# Side-chain changes in a nanobody modelled against a Moraxella EexN family lipoprotein

The surface covered by the binder, a 124-residue nanobody, was a mostly helical face of an EexN family lipoprotein from Moraxella. All structures and binding outcomes were computed, and none was measured.

Target sequence, possibly a single domain: MKKLAIFTITLLSLTACKQETYTVDFLKENEQKRNEVLEACKQNKQSDENCNNANEAQTRIKSEEFKKSMFEKPNSK

Starting nanobody: QVQLQESGGGLVQAGGSLRLSCAASGRTFSILYMGWFRQAPGKEREFVAAVSSSDGSTYYADSVKGRFTISRDNAKNTVFLQMNSLKPEDTAVYYCAGIVLILYGYIVEPQTYWGKGTQVTVSS

Here is the predicted structure of the unmutated complex.
Amino acid sequence: MKKLAIFTITLLSLTACKQETYTVDFLKENEQKRNEVLEACKQNKQSDENCNNANEAQTRIKSEEFKKSMFEKPNSK
Amino acid sequence: QVQLQESGGGLVQAGGSLRLSCAASGRTFSILYMGWFRQAPGKEREFVAAVSSSDGSTYYADSVKGRFTISRDNAKNTVFLQMNSLKPEDTAVYYCAGIVLILYGYIVEPQTYWGKGTQVTVSS
């Protein structure tokens, strides 16, 4: 009675435990994932690398918004 | 809470100079950008100049390049705008603006702040 269910649970556990590293650029473009990472950082449940990258992503987003206000012309479409 | 305070505005004759100052105070952890915008009566607010704290890069509107110089006091959260060769068309309320990084635990929260403005009037 050894089952595929045991093998399946083991594979899912291995893949679910793998911590993915996110780049600054990815976190800039993926608001949902960025917010998930930041929330996990507040709870000490995220890697230092991902927390640093999420902070940098937030900073770059704000910087780009500010730069647009410096150079955007009223009639640009 | 962060406050931006402008000073140095006033009345000056065309061809003259003024130096504006903007000091940031309050709970400031780091300033990412500081700069100046201006608004003349009946016109939209326009960018004048900014400086990045991260690499010292400066940015200028084409209308002020070569006449205005932005600089920062590294020991203080203060930015200066040296305005030379002033023209009547430079007459406006000048606003200081900045992006301030607020540290909350391990999270950096960038926020934008504006000053109340200072009047610059250039007479012909």

Residues are numbered sequentially along each chain, not by an antibody scheme. The target's helices at this site ran from Leu38 to Met70, with Asn44, Gln46 and Pro74 in loops. Each step altered the reference, the best design up to that point. The starting nanobody could not be placed reliably on the target.

## 1. Y106K

Within the binder, the Y106K change greatly increased predicted affinity. The nanobody now adopted a defined position, with Lys106 in CDR3 forming a salt bridge to the target's Asp48 and a backbone hydrogen bond to its Asn55. A positive charge, which tyrosine lacks, probably helped anchor the loop. This design became the reference.

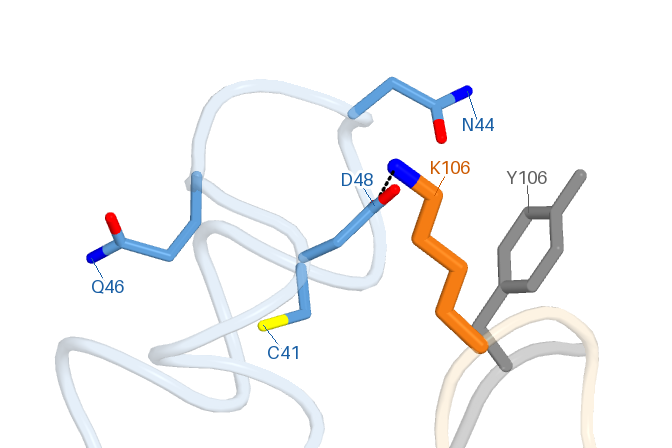
Y106K near target Cys41, Asn44, Gln46 and Asp48, with the old side chain gray, the new one orange and target residues blue. The close-ups each come from a single predicted structure, whose polar contacts are dashed; a bond that most other predictions lack is treated as absent in the text.

## 2. Y59R + L101F

Y59R + L101F was evaluated for its effect on binding, and the prediction was strongly unfavorable. Tyr59 in CDR2 had rested against the target's Met70, while Leu101 in CDR3 had grazed its Thr59. The variant had no reliable placement and was discarded. Either a charge beside methionine or a bulkier ring at 101 could have been responsible.

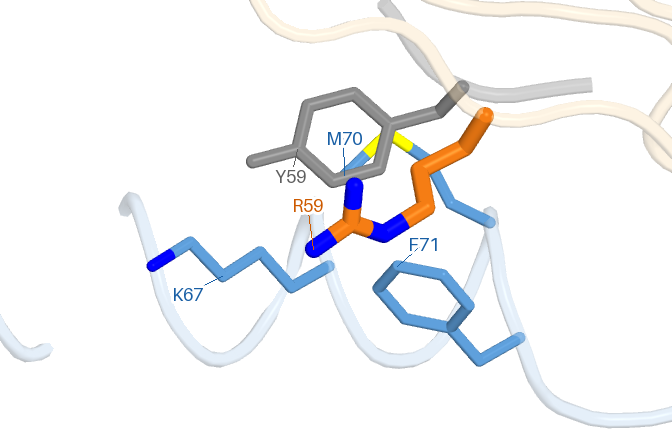
Y59R near target Lys67, Met70 and Phe71.

## 3. I107V

Here I107V was examined, and predicted binding was enhanced. Ile107 in CDR3 had lain against the target's Leu38 and Cys41, whereas valine met Leu38 and Lys42. Still branched and nonpolar but one carbon smaller, it may have fitted this patch more easily. The change was carried forward.

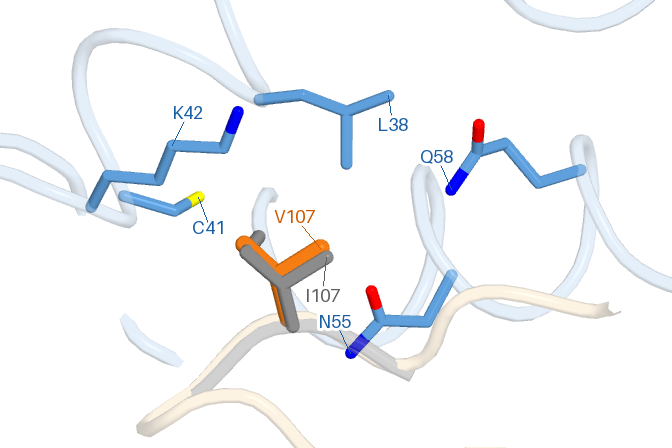
I107V among target Leu38, Cys41, Lys42, Asn55 and Gln58.

## 4. L32A + Y33E

The L32A + Y33E changes in CDR1 raised modelled affinity. Position 32 brushed the target's Thr59 and Ser63 both before and after. Tyr33 had leaned on target Ser63, Phe66, Lys67 and Met70. Glu33 gave up Met70 but stayed against Ser63 and Phe66, adding a hydrogen bond to Ser63 and a salt bridge to Lys67.

Elsewhere, the binder's Tyr59 reached target Lys67, and Leu101 and Pro110 settled onto target Thr59. Binder Ala50 left Phe66, and binder Thr112 lost a hydrogen bond to Lys62. The new polar pairing was a plausible source of the gain, though neither change was tested alone. Both were kept.

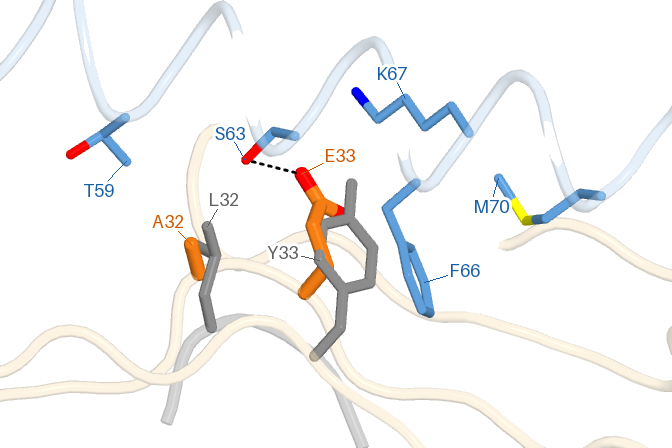
L32A + Y33E with target Thr59, Ser63, Phe66, Lys67 and Met70.

## 5. L101V + P110M

For L101V + P110M, the computed effect on binding was strongly unfavorable. In the reference CDR3, Leu101 touched the target's Thr59, and Pro110 sat against its Gln58, Thr59 and Lys62. Shortening the leucine and exchanging the rigid proline for flexible methionine may have unsettled the loop, since no dependable complex emerged. The reference stood.

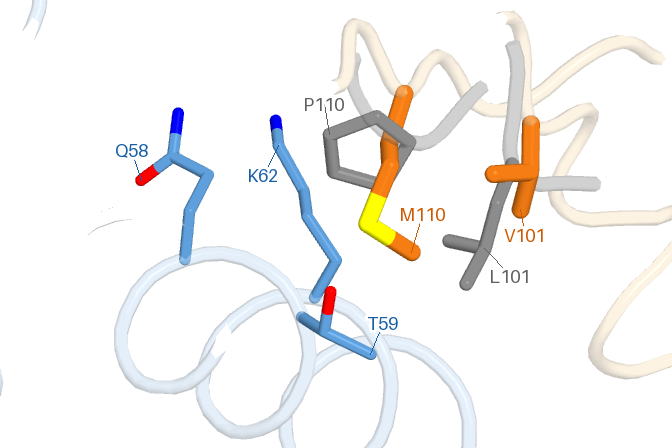
L101V + P110M beside target Gln58, Thr59 and Lys62.

## 6. G35W + V107I

When G35W + V107I was examined, predicted binding was diminished. Gly35 in CDR1 had only skimmed the target's Phe66, while tryptophan pressed against Phe66 and Lys67. Ile107 retained target Leu38 and Lys42 but lost the Cys41 contact that valine had by then acquired.

The binder's Ile99 gained target Ser63, and its Thr112 and Trp114 gained Phe66. However, binder Glu33 no longer nestled against Ser63 and Phe66, and Phe47 left Met70. The large ring may have displaced its neighbors, although restoring isoleucine also reversed an earlier gain. Neither change was kept.

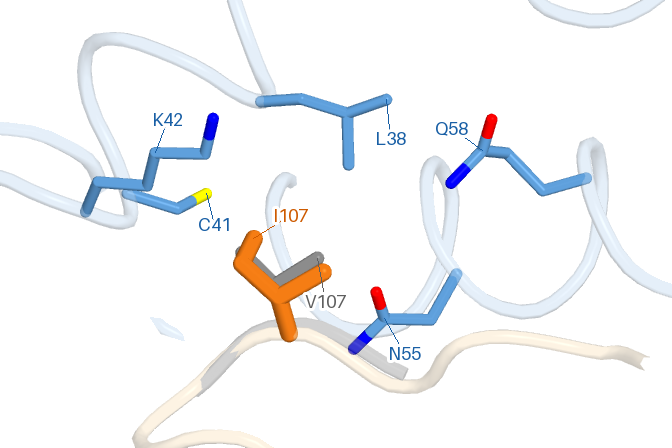
V107I among target Leu38, Cys41, Lys42, Asn55 and Gln58.

## 7. G98L

Within the binder, G98L decreased predicted affinity. Gly98 in CDR3 had lightly touched the target's Phe66, but leucine found no stable partner. The binder's Tyr59 also lost target Lys67, and Val108 lost its backbone hydrogen bond to target Gln58. This suggested that a side chain here disturbed the seating of the loop, and glycine was retained.

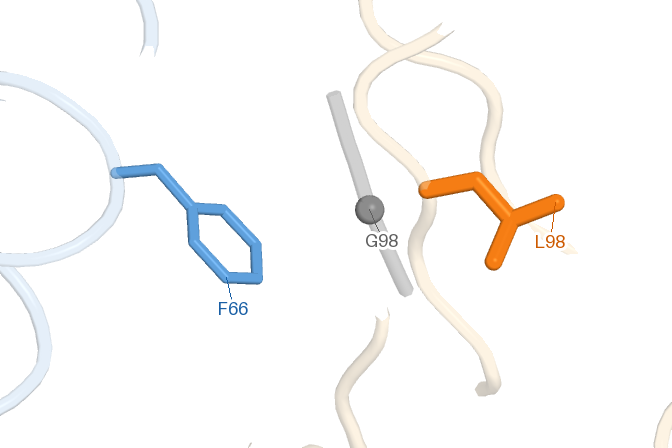
G98L beside target Phe66.

## 8. A32E + I99A

A32E + I99A was evaluated, and the predicted effect was markedly unfavorable. Glu32 lay against the target's Thr59, which alanine had merely brushed along with Ser63. Ile99 in CDR3 had spanned target Lys62 and Phe66, while Ala99 reached only Phe66.

The binder's Pro110 left target Thr59, and new contacts from Glu33 to Lys67 and from Thr112 to Lys62 and Phe66 did not compensate. Reduced nonpolar coverage at 99 or an unpaired charge at 32 could explain the result. The pair was dropped.

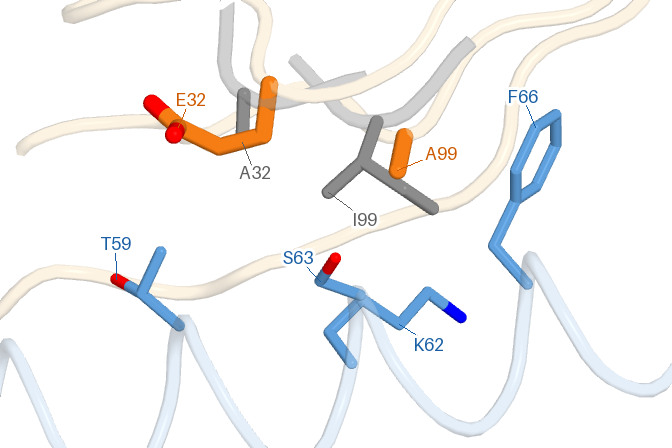
A32E + I99A with target Thr59, Lys62, Ser63 and Phe66.

## 9. L101P + P110A

Here L101P + P110A was examined, and modelled binding was weakened. Pro101 still met the target's Thr59. Ala110 kept target Thr59 and Lys62 but lost Gln58, as did the backbone of binder Val108. The framework residue Glu44 gained target Pro74. Removing one proline and introducing another probably reshaped CDR3, and the reference was unchanged.

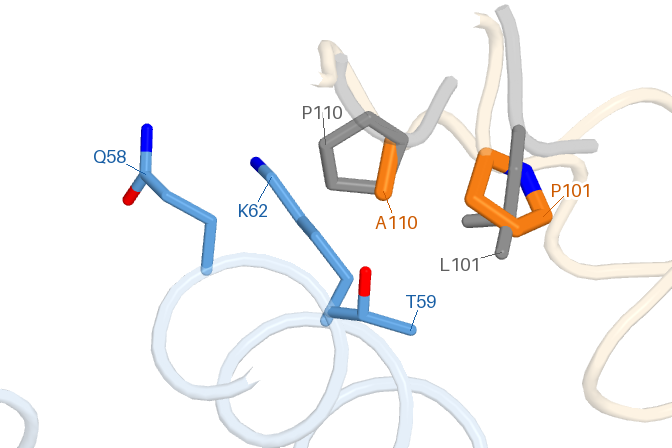
L101P + P110A beside target Gln58, Thr59 and Lys62.

## 10. G98Y + E109K

The G98Y + E109K changes in CDR3 sharply lowered predicted affinity. Gly98 and Glu109 had made only glancing contact with the target's Phe66 and Gln58, respectively, yet the variant could not be positioned with confidence. Bulk at 98 may have interfered, as with leucine, and the charge reversal near target Lys62 may have contributed. Both were discarded.

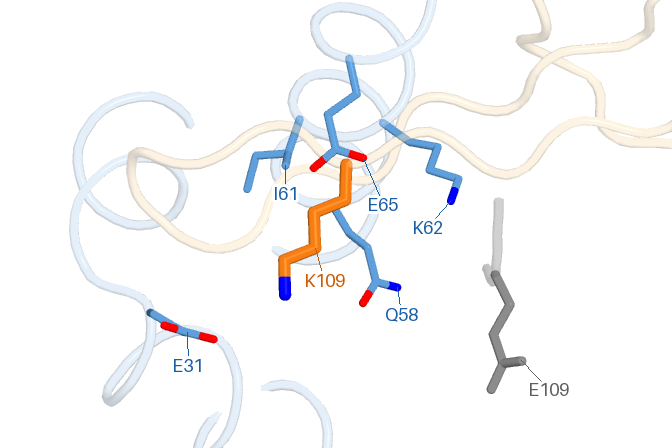
E109K laid onto the earlier design's pose, with target Glu31, Gln58, Ile61, Lys62 and Glu65.

## 11. T112N

T112N was evaluated for its effect on binding, and the prediction was essentially neutral. Thr112 in CDR3 had just reached the target's Lys62, and asparagine made no lasting contact. The binder's Tyr59 also lost target Lys67, suggesting that neither interaction mattered much alone. Threonine stayed in the reference.

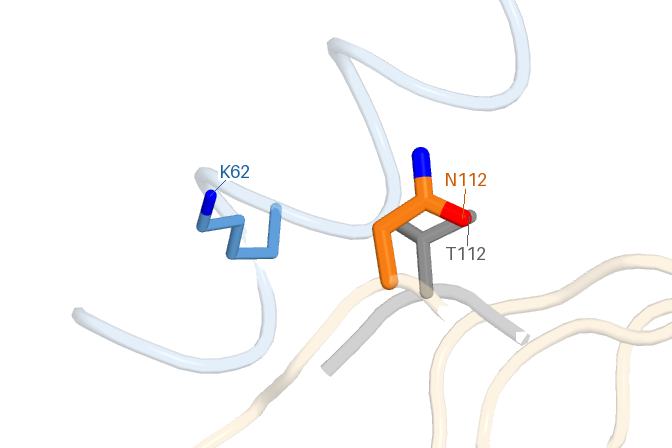
T112N beside target Lys62.

## 12. Y59F + K106H

With Y59F + K106H, computed binding was diminished. Stripped of its hydroxyl, the binder's residue 59 lost the target's Lys67 and only grazed Met70. His106 kept the backbone hydrogen bond to target Asn55 but exchanged the Asp48 salt bridge for a hydrogen bond to Asn44. Histidine is mostly uncharged, so the lost ion pair was a likely, though not isolated, cause. Neither change was adopted.

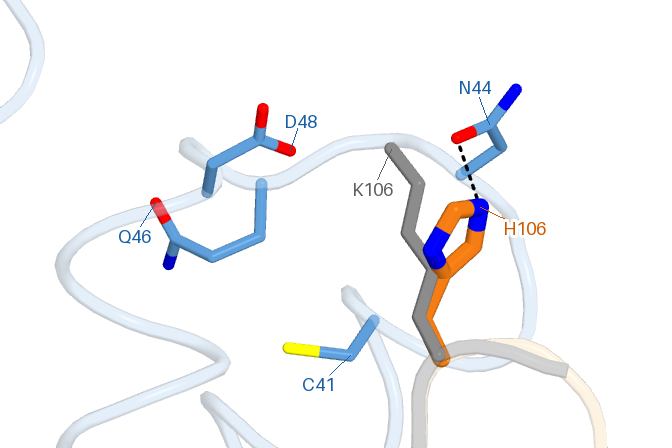
K106H near target Cys41, Asn44, Gln46 and Asp48.

## 13. L101T

Within the binder, L101T reduced expected affinity. Threonine still touched the target's Thr59, while target Lys67 gained contact with binder Glu33 and lost it with Tyr59. These shifts explained little, but the shorter, more polar side chain may have covered the site less well. Leucine was retained.

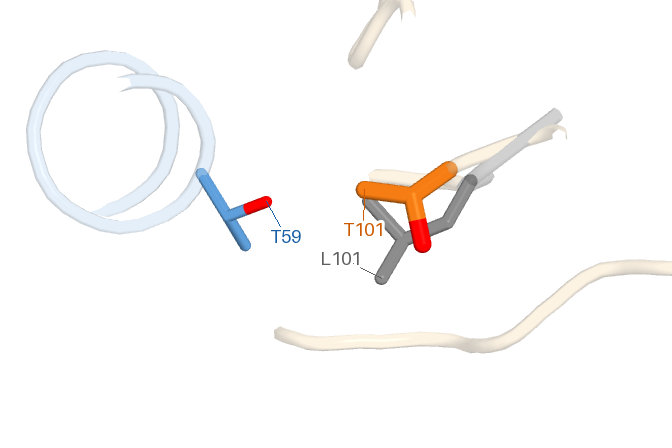
L101T beside target Thr59.

## 14. P110T

P110T was assessed, and its predicted effect was strongly unfavorable. Like alanine, threonine kept the target's Thr59 and Lys62 but lost Gln58. The backbone hydrogen bond from binder Val108 to Gln58 again disappeared, and binder Tyr59 left Lys67. This isolated change suggested that the proline ring both contacted Gln58 and held the neighboring backbone in place. Proline was kept.

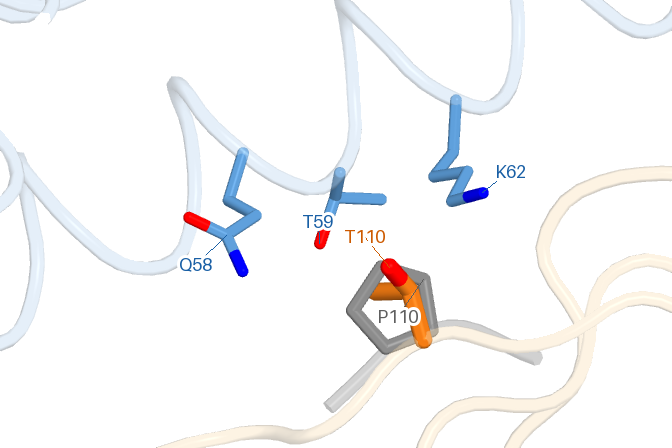
P110T beside target Gln58, Thr59 and Lys62.

## 15. S30G + S53W

Here S30G + S53W was examined, and predicted binding was enhanced. Neither position 30 in CDR1 nor position 53 in CDR2 consistently touched the target, before or after. The only new contact joined binder Glu44 to target Pro74, and it had also appeared in the less favorable step 9. The contacts therefore did not explain the gain. The pair entered the reference.

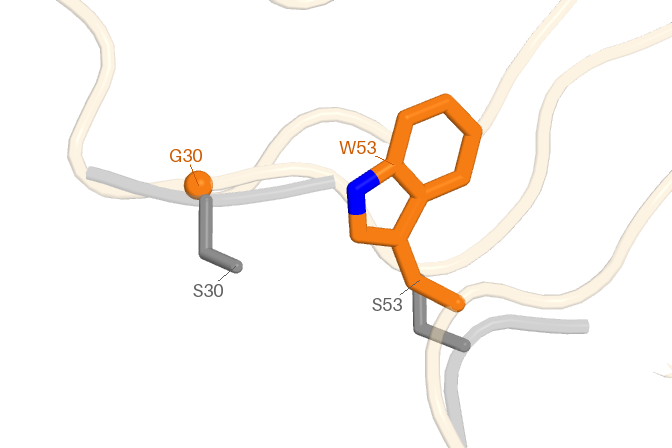
S30G + S53W, with no target residue close enough to be drawn.

## 16. Y104S

The Y104S change did not appreciably alter predicted affinity. Neither tyrosine nor serine at this CDR3 position engaged the target steadily, so the ring appeared dispensable for the interface. The reference kept tyrosine.

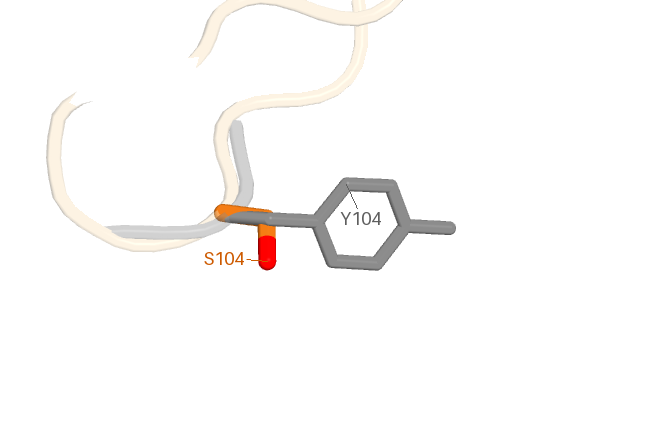
Y104S, with no target residue near enough to be shown.

## 17. E33L + G98A

E33L + G98A was evaluated, and the computed effect was unfavorable. Leu33 lay against the target's Phe66 and Lys67 but could form neither the Ser63 hydrogen bond nor the Lys67 salt bridge. Ala98 lost glycine's light contact with Phe66, which binder Ala97 now met. The result fitted a preference for an acid at 33, for glycine at 98, or both. The pair was set aside.

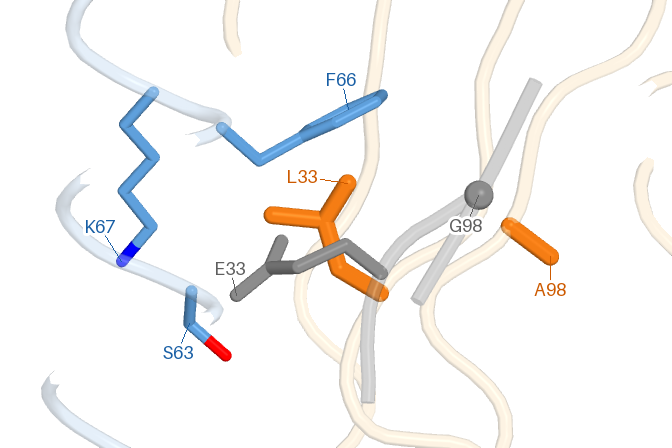
E33L + G98A with target Ser63, Phe66 and Lys67.

## 18. T112N

T112N was examined again, now alongside Gly30 and Trp53, and predicted binding was practically unaffected. This time asparagine grazed the target's Lys62 just as threonine did, consistent with a peripheral position. The change was not adopted.

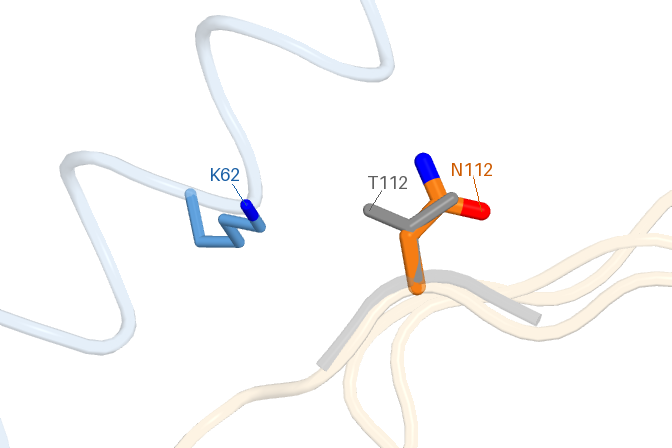
T112N next to target Lys62.

## What the predictions favored on this target

The best design came from step 15 and carried S30G + L32A + Y33E + S53W + Y106K + I107V. It had a confidently modelled interface and was predicted to bind far better than the start.

Final nanobody: QVQLQESGGGLVQAGGSLRLSCAASGRTFGIAEMGWFRQAPGKEREFVAAVSWSDGSTYYADSVKGRFTISRDNAKNTVFLQMNSLKPEDTAVYYCAGIVLILYGKVVEPQTYWGKGTQVTVSS

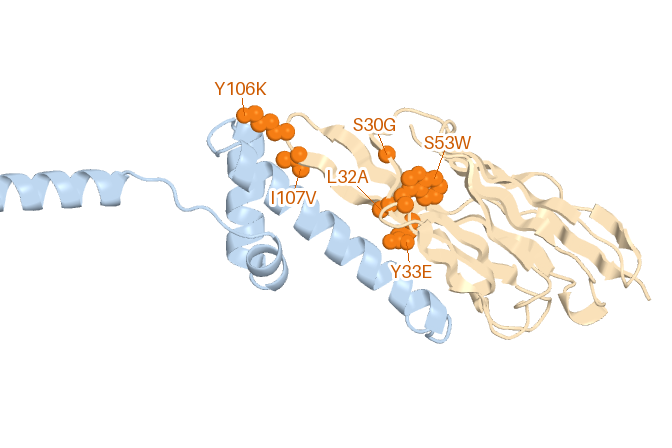
The final complex, with the target pale blue, the binder pale orange and side chains that differ from the start as orange spheres.

The predictions favored complementary charges at well-separated points. The binder's Lys106 paired with the target's Asp48 and hydrogen-bonded to Asn44, while Glu33 engaged target Lys67 and Ser63.

Around these, the models favored a closely fitted CDR3. This meant a small branched Val107 on target Leu38 and Cys41, Leu101 on Thr59, and Ile99 across Lys62 and Phe66. Rigid Pro110 lay against Gln58, Thr59 and Lys62, and the Val108 backbone bonded to Asn55 and Gln58. The target's hydrophobic Phe66 and Met70 were covered by the binder's Phe37, Phe47, Ala50 and Tyr59.

The clearest things to avoid were replacing Pro110, placing a short polar residue at 101 and adding bulk at Gly98. Paired changes also cautioned against removing the charges at 33 and 106, trimming Ile99, replacing Tyr59 or enlarging Gly35. Positions 104 and 112 tolerated the substitutions tried, and the predicted benefit of Gly30 with Trp53 remained unexplained.